# A nanobody against an MPN domain protein

The chemical problem at this site was how to satisfy charged and greasy surfaces lying side by side. On the MPN domain-containing protein from Novosphingobium arvoryzae, a helix rich in acidic residues ran beside hydrophobic strand residues and a loop with exposed backbone groups. All structures and binding effects described here were computed, not measured.

Target sequence: MRWTEKKPDFMPADIEAGFRSMGFLECLYVLNKFRSKPVIVLQRSVIDDVNEHLEKRNVEMGGLLLGRVFQDEDCPSDFFVTVEKGVQSSTFSSTSVSLEMSADVWDAAREQGVEGQYVVGWYHSHPNLGAFFSGTDRHTQRSFFNHRHSIGLVIDPIRNERKFFMGPESEELPVEHIVQL

Starting nanobody (VHH), numbered sequentially along the chain: QVQLVESGGGSVQAGGSLRLSCAASGNISIIYLMGWFRQGPGKEREGVASINTRSGYTYYTDSVKGRFTISQDNAKNTIYLQMNSLKPEDTAMYFCAGDRGWLGGPADPEGYDYWGRGTQVTVSS

Predicted starting complex, target first:
């Protein structure tokens, strides 16, 4: 099952609405990071849930990321993406990551998403291999997570390494692009 | 909320040993990486050693490999830094740090969310 063929049109919200939806200190942190656009805003609960998911087994595991995109109407390249929920896949294999996440994770994303949330990316683990995007990972990103805001997140939960990539070309975003809330 | 409290600092002659402790309290279930950093006079803060509290994976900066050992006691929510064969260059304020999130690597201070106040280590020649 492929999300990109059946999903409704993506509709970014106004960037001011995004800032109004967060507290004062969070706004300051995001604004300070905006010198390093685009910005990824990670909800604390997502970080905790993904960490708990990935520590359960020392095999490749993964899932989808749900959230929202906020962009400046006059300058659409000025945007930030919120990551609000992780949706765990019940199966995941490095040899099939580009072809298959289980159909249940895409169904779960539709069931767990609330109004205004979209699939904004994916995550997966490389236990004790380091955090990197393989050729297979890059093909998956280009094929299924190909909006310019689409997040690819790779984690090595053993070494405590992680990297964020964005867009169909898997451009790495260094840590100055990331805010944890 | 996580609190980190260091202890065990002090003065020692070159070649001596010290053991630092860092006790963690509060919502420590969200901490997956703990480590030691140090800052010498006029220098930037640098990573010394770290340990993944789940996997036990350790990291050491090159200048302390073979001399320092990081370990943990999960029953006490405490990490330790055993420092042997101390040199005057090891003189610094030593800080305990904890990482709940996904920013930075084990030696990158920007990636750690929680910090202790530090404990002074002075190594005299």

## CDR3 and the hydrophobic patch

The first variant was L33Y/W102R. The binder's Leu33 rested against target Asn160. Its Trp102 lay among target Leu42, Ile47, Val50, Leu153, Ile155 and Arg162, and hydrogen-bonded to Asn51. The way I see it, this was a large loss for predicted binding. No reliable pose emerged, perhaps because this particular design depended on burying the indole.

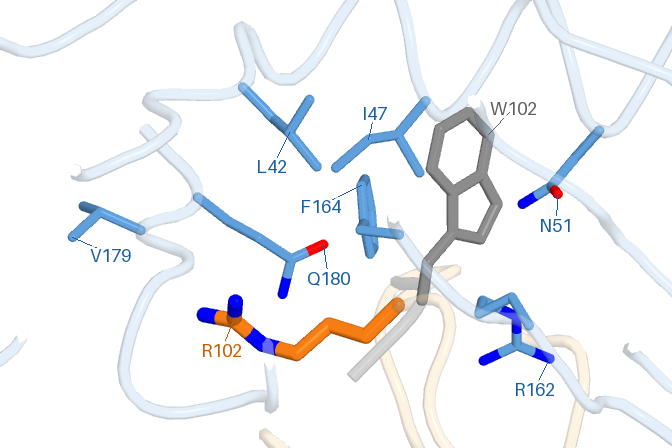
W102R overlaid on the earlier pose near target Leu42, Ile47 and Arg162, with the old side chain gray, the new one orange and target residues blue. Each close-up shows one of several predicted models, with close polar atoms joined by dashes; the discussion ignores those that don't recur across predictions.

Y59E/W102R paired the same replacement of the tryptophan with a change at CDR2's Tyr59, which had no steady contact. Predicted engagement of the target waned sharply. The complex could not be modelled with confidence, and the shared substitution was the natural suspect, though it had not been tested alone.

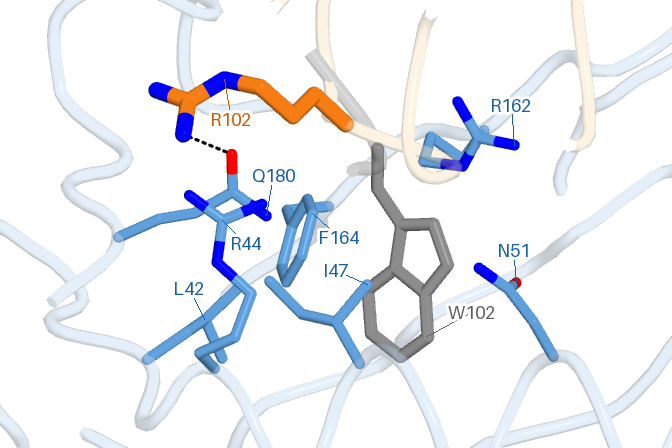
W102R beside target Leu42, Arg44, Ile47 and Arg162.

L33T/N52F/W102T changed Leu33 and Trp102 along with the binder's Asn52, which hydrogen-bonded to target Asn160 and the backbone of Pro157 and Ile158. This binder was predicted to engage the target far less tightly than the starting design. Its placement was uncertain. Phenylalanine cannot make asparagine's hydrogen bonds, and threonine covers little of an indole's surface, so either could have contributed.

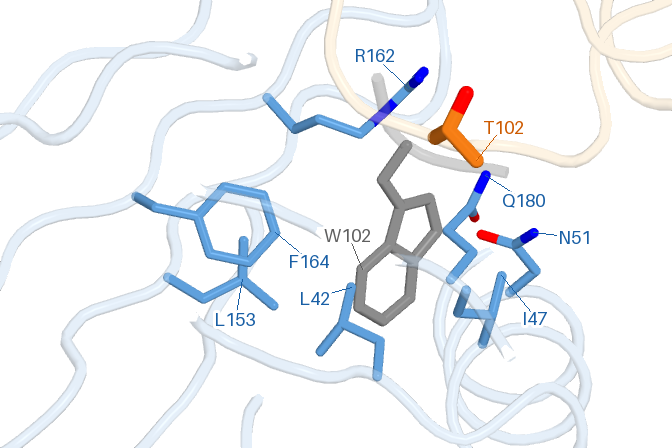
W102T overlaid on the earlier pose near target Leu42, Ile47 and Phe164.

## CDR2 and the target loop

I30L/N52T/G104T again replaced the loop-binding Asn52. The binder's Ile30 had no steady contact, and Gly104 only grazed target Asn160, Arg162 and Val175. The modelled interaction suffered badly, leaving no dependable pose. Threonine may have been too short to reach the loop backbone, or too bulky in place of the glycine.

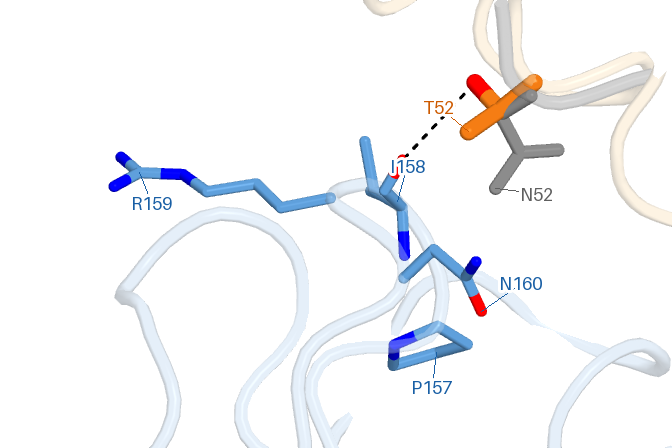
N52T beside target Pro157, Ile158 and Asn160.

N52L/Y57R removed both the Asn52 amide and the binder's Tyr57 ring, which lay against target Ile158 and Arg159. I read the prediction as a large loss for binding. No convincing complex formed. Leucine has roughly asparagine's shape without its polarity, and the new arginine might have been repelled by target Arg159.

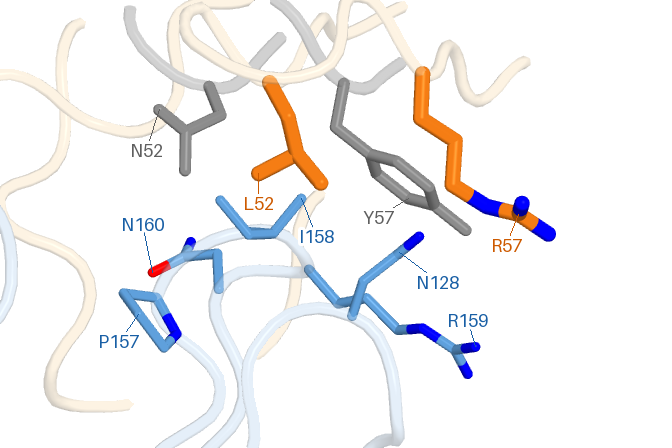
N52L and Y57R near target Pro157, Ile158 and Arg159.

S55V/Y57R combined that arginine with a change at the binder's Ser55, which touched target Ile158 and hydrogen-bonded to its backbone. Computed engagement fell steeply, and the pose was unresolved. Losing the hydroxyl and the neighboring ring together probably weakened the hold on the loop.

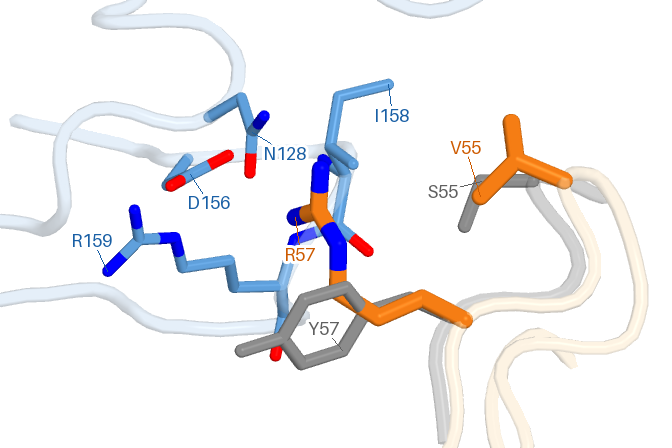
S55V and Y57R overlaid on the earlier pose near target Ile158 and Arg159.

## The flanks of the site

In Y32E/D113S, CDR1 gave up Tyr32, which leaned on target Asn51 and hydrogen-bonded to Glu55. The binder's Asp113 had no steady partner. The variant was expected to bind far less tightly than the starting design. It had no trustworthy pose, plausibly because a carboxylate now faced an acidic helix.

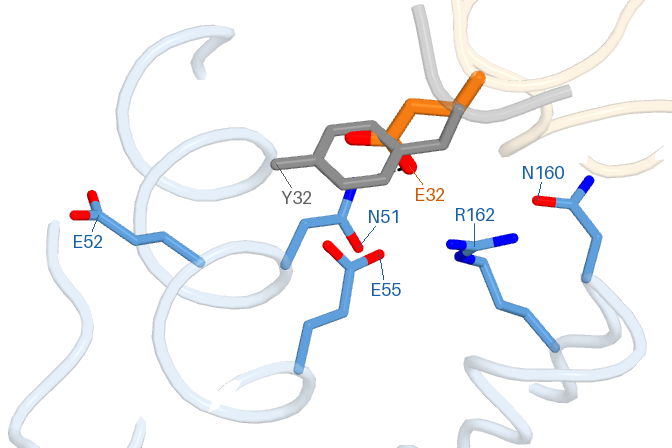
Y32E beside target Asn51, Glu52 and Glu55.

Y57R/L103A/D108S replaced Tyr57 at the loop, Leu103 against target Val175, Ile178 and Gln180, and Asp108, which made no lasting contact. The predicted interaction suffered heavily. With no reliable structure, I could only infer that giving up nonpolar contact on both sides of the site was costly.

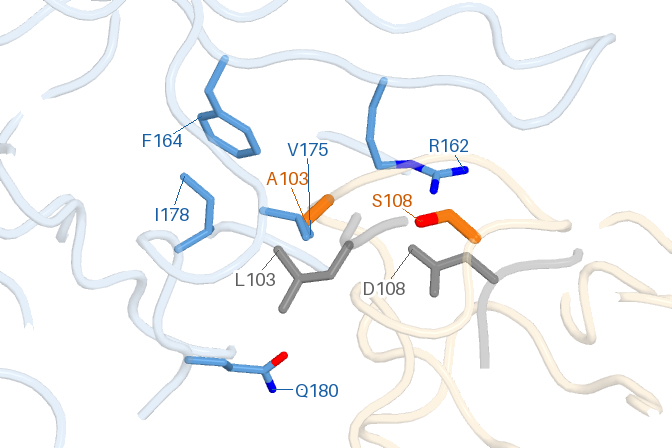
L103A and D108S, with target Phe164, Val175 and Ile178.

G101E/G104I put side chains on two CDR3 glycines. The binder's Gly101 brushed target Ile47, Arg162 and Gln180, while Gly104 lightly touched the nearby strands. To my eye, this was another large predicted loss. The binder found no settled position. The glycines may have allowed a close approach or a backbone shape that larger residues could not.

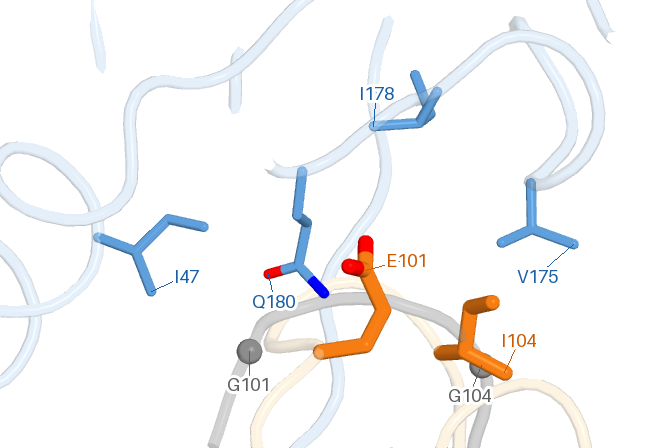
G101E and G104I overlaid on the earlier pose near target Ile47, Val175 and Gln180.

N52T/Y57W exchanged Asn52, the hydrogen-bonding partner of the target loop, and enlarged Tyr57 beside target Ile158 and Arg159. Modelled engagement dropped greatly, again without a credible pose. Keeping a polar group at one position and an aromatic ring at the other was not enough, suggesting that exact geometry mattered.

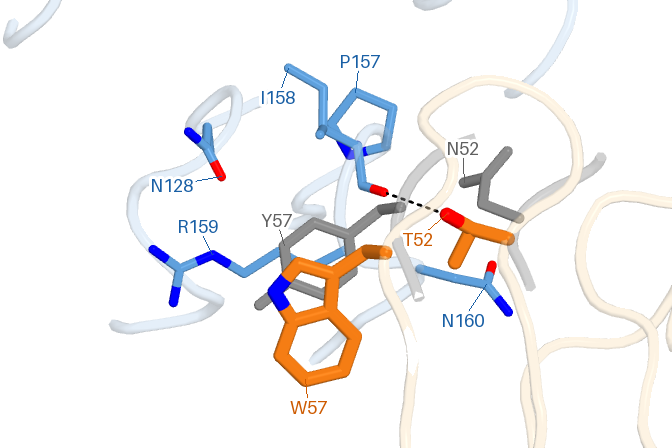
N52T and Y57W near target Pro157, Ile158 and Arg159.

## Along the acidic helix

Y32R/Y59E/R100P changed Tyr32 at target Asn51 and Glu55, the non-contacting Tyr59, and Arg100. That arginine formed a salt bridge with target Asp48 but also pressed against the like-charged Arg44. This binder was predicted to engage the target more tightly than the starting design, and it became the best design so far.

Its Arg32 kept the packing on the helix and formed a salt bridge with target Glu55. Pro100 made no steady contact, Glu59 sat near the like-charged target Glu161, and Asn52 lost its bond to target Asn160. The new charge pair was a plausible source of the gain and fitted the poor showing of glutamate at position 32, but the substitutions were not separated.

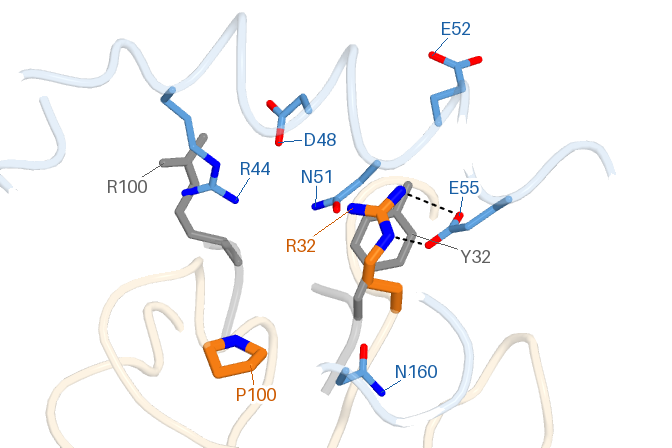
Y32R and R100P near target Arg44, Asp48 and Glu55.

On that new background, R32K/D99A replaced the arginine paired with target Glu55 and the binder's Asp99, which barely reached target Arg44. The computed interaction suffered severely, and no firm pose remained. Lysine kept the charge, so either arginine's reach and flat guanidinium mattered, or Asp99 did more than its slight contact suggested.

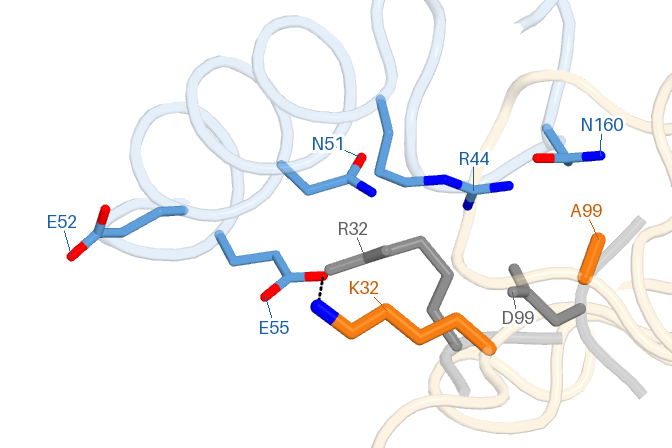
R32K and D99A near target Arg44, Asn51 and Glu55.

L33Y/W102R was then tried on the design carrying Y32R/Y59E/R100P. The binder's Leu33 still touched target Asn160, and Trp102 still occupied the hydrophobic patch, including target Phe164. As I see it, this was a large gain for predicted binding, and both substitutions were carried forward.

The pose shifted. Tyr33 packed against target Pro157 and Asn160 and hydrogen-bonded to the Pro157 backbone. Arg102 lay along target Arg44, Ile47 and Gln180, made a salt bridge with Asp48 despite the nearby positive charge, and bonded through its backbone to Arg162. The binder's Asp99 gained a hydrogen bond to target Asn160, and the Gly101 backbone bonded to target Asn51 and Arg162, while Ser55 let go of target Ile158.

The same pair had fared very poorly in the starting design, so its value depended on the background. The intervening substitutions apparently let the binder trade a buried indole for a polar network.

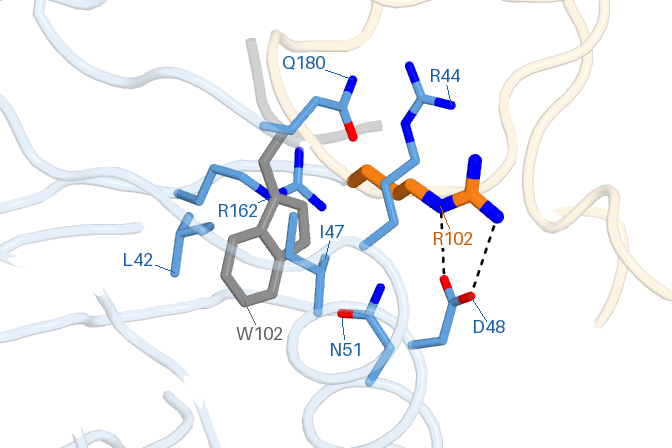
W102R beside target Arg44, Ile47, Asp48 and Arg162.

P100R/A107F restored the original arginine in place of Pro100, which now just skimmed target Asn51, and enlarged Ala107, which had no steady contact. Predicted engagement intensified, making this the best design so far.

Arg100 joined Arg102 in pairing with target Asp48, this time without crowding target Arg44, while Arg102 lost its packing on target Gln180. Phe107 found no steady partner, so the salt bridge was the likelier contributor, although neither substitution was isolated. Arginine at position 100 was evidently no obstacle in itself to Arg102.

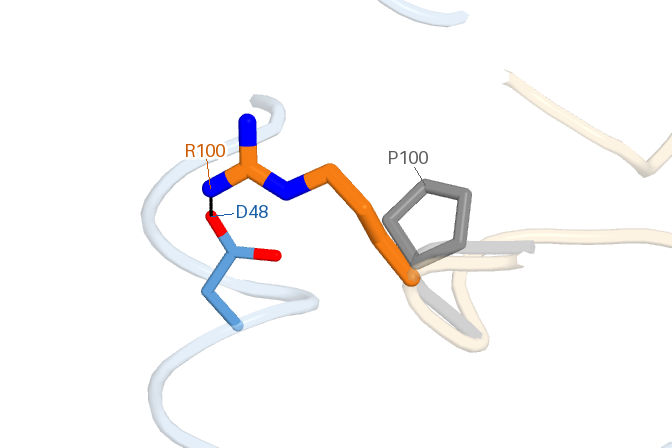
P100R beside target Asp48.

G101L/R102W replaced Gly101, whose backbone bonded to target Asn51 and Arg162, and Arg102, which touched target Arg44 and Ile47 and paired with Asp48. This binder was expected to engage the target far less tightly than the best design so far, and it was dropped.

Trp102 returned to the hydrophobic patch and hydrogen-bonded to target Asn51, but Leu101 only grazed target Gln180, and the glycine's bonds were gone. The binder's Ser55 touched target Ile158 again, while Tyr33 lost its packing on target Pro157, and Asp99 and Pro106 parted from target Asn160. Refilling the patch apparently did not repay the disrupted network.

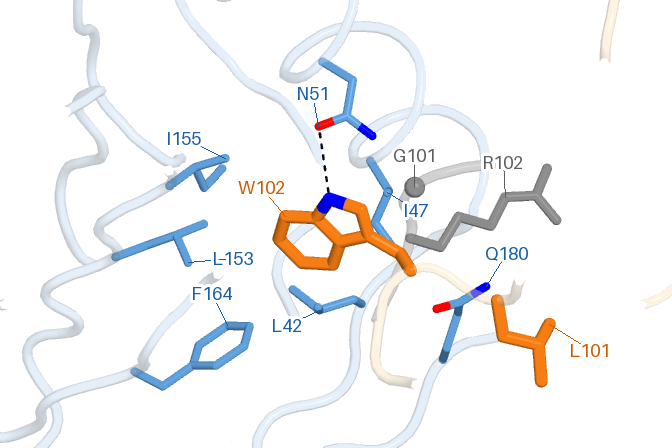
G101L and R102W near target Leu42, Ile47, Asn51 and Phe164.

## What the target wants

The best design overall carried Y32R/L33Y/Y59E/W102R/A107F, with position 100 back at arginine. It had a confidently modelled interface and was predicted to bind far better than the start.

Final sequence: QVQLVESGGGSVQAGGSLRLSCAASGNISIIRYMGWFRQGPGKEREGVASINTRSGYTEYTDSVKGRFTISQDNAKNTIYLQMNSLKPEDTAMYFCAGDRGRLGGPFDPEGYDYWGRGTQVTVSS

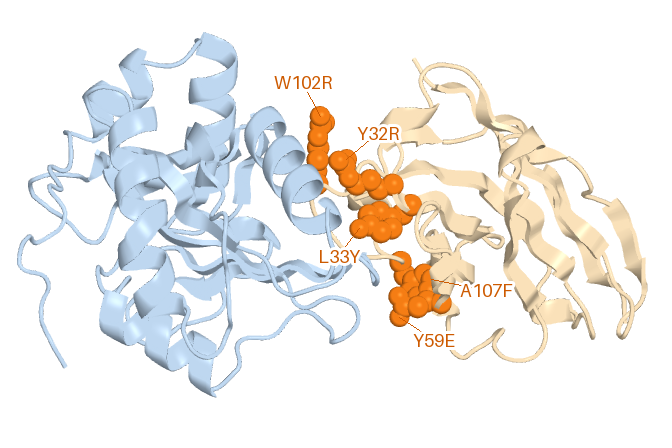
The final complex, with the target pale blue, the binder pale orange and side chains that differ from the start as orange spheres.

The predictions favored arginines facing the acidic helix: binder positions 32 and 54 for target Glu55, and 100 and 102 for target Asp48. At the target's Pro157–Asn160 loop, they favored hydrogen bonds from the binder's Tyr33, Asn52 and Asp99, with Tyr57 covering target Ile158 and Arg159. In CDR3, they favored glycines at 101 and 104, whose backbones bonded to target Arg162, and a hydrophobic Leu103 against target Phe164 and Ile178. The binder's Glu59 and Phe107 were carried along without any clear role.

The predictions argued against an acid at binder position 32, side chains on those glycines, and replacing Asn52 or Tyr57, although each was tested only alongside other changes. Position 102 depended on its surroundings: designs with tryptophan fared better in the starting background, whereas arginine was favored together with Tyr33 once the other substitutions were in place.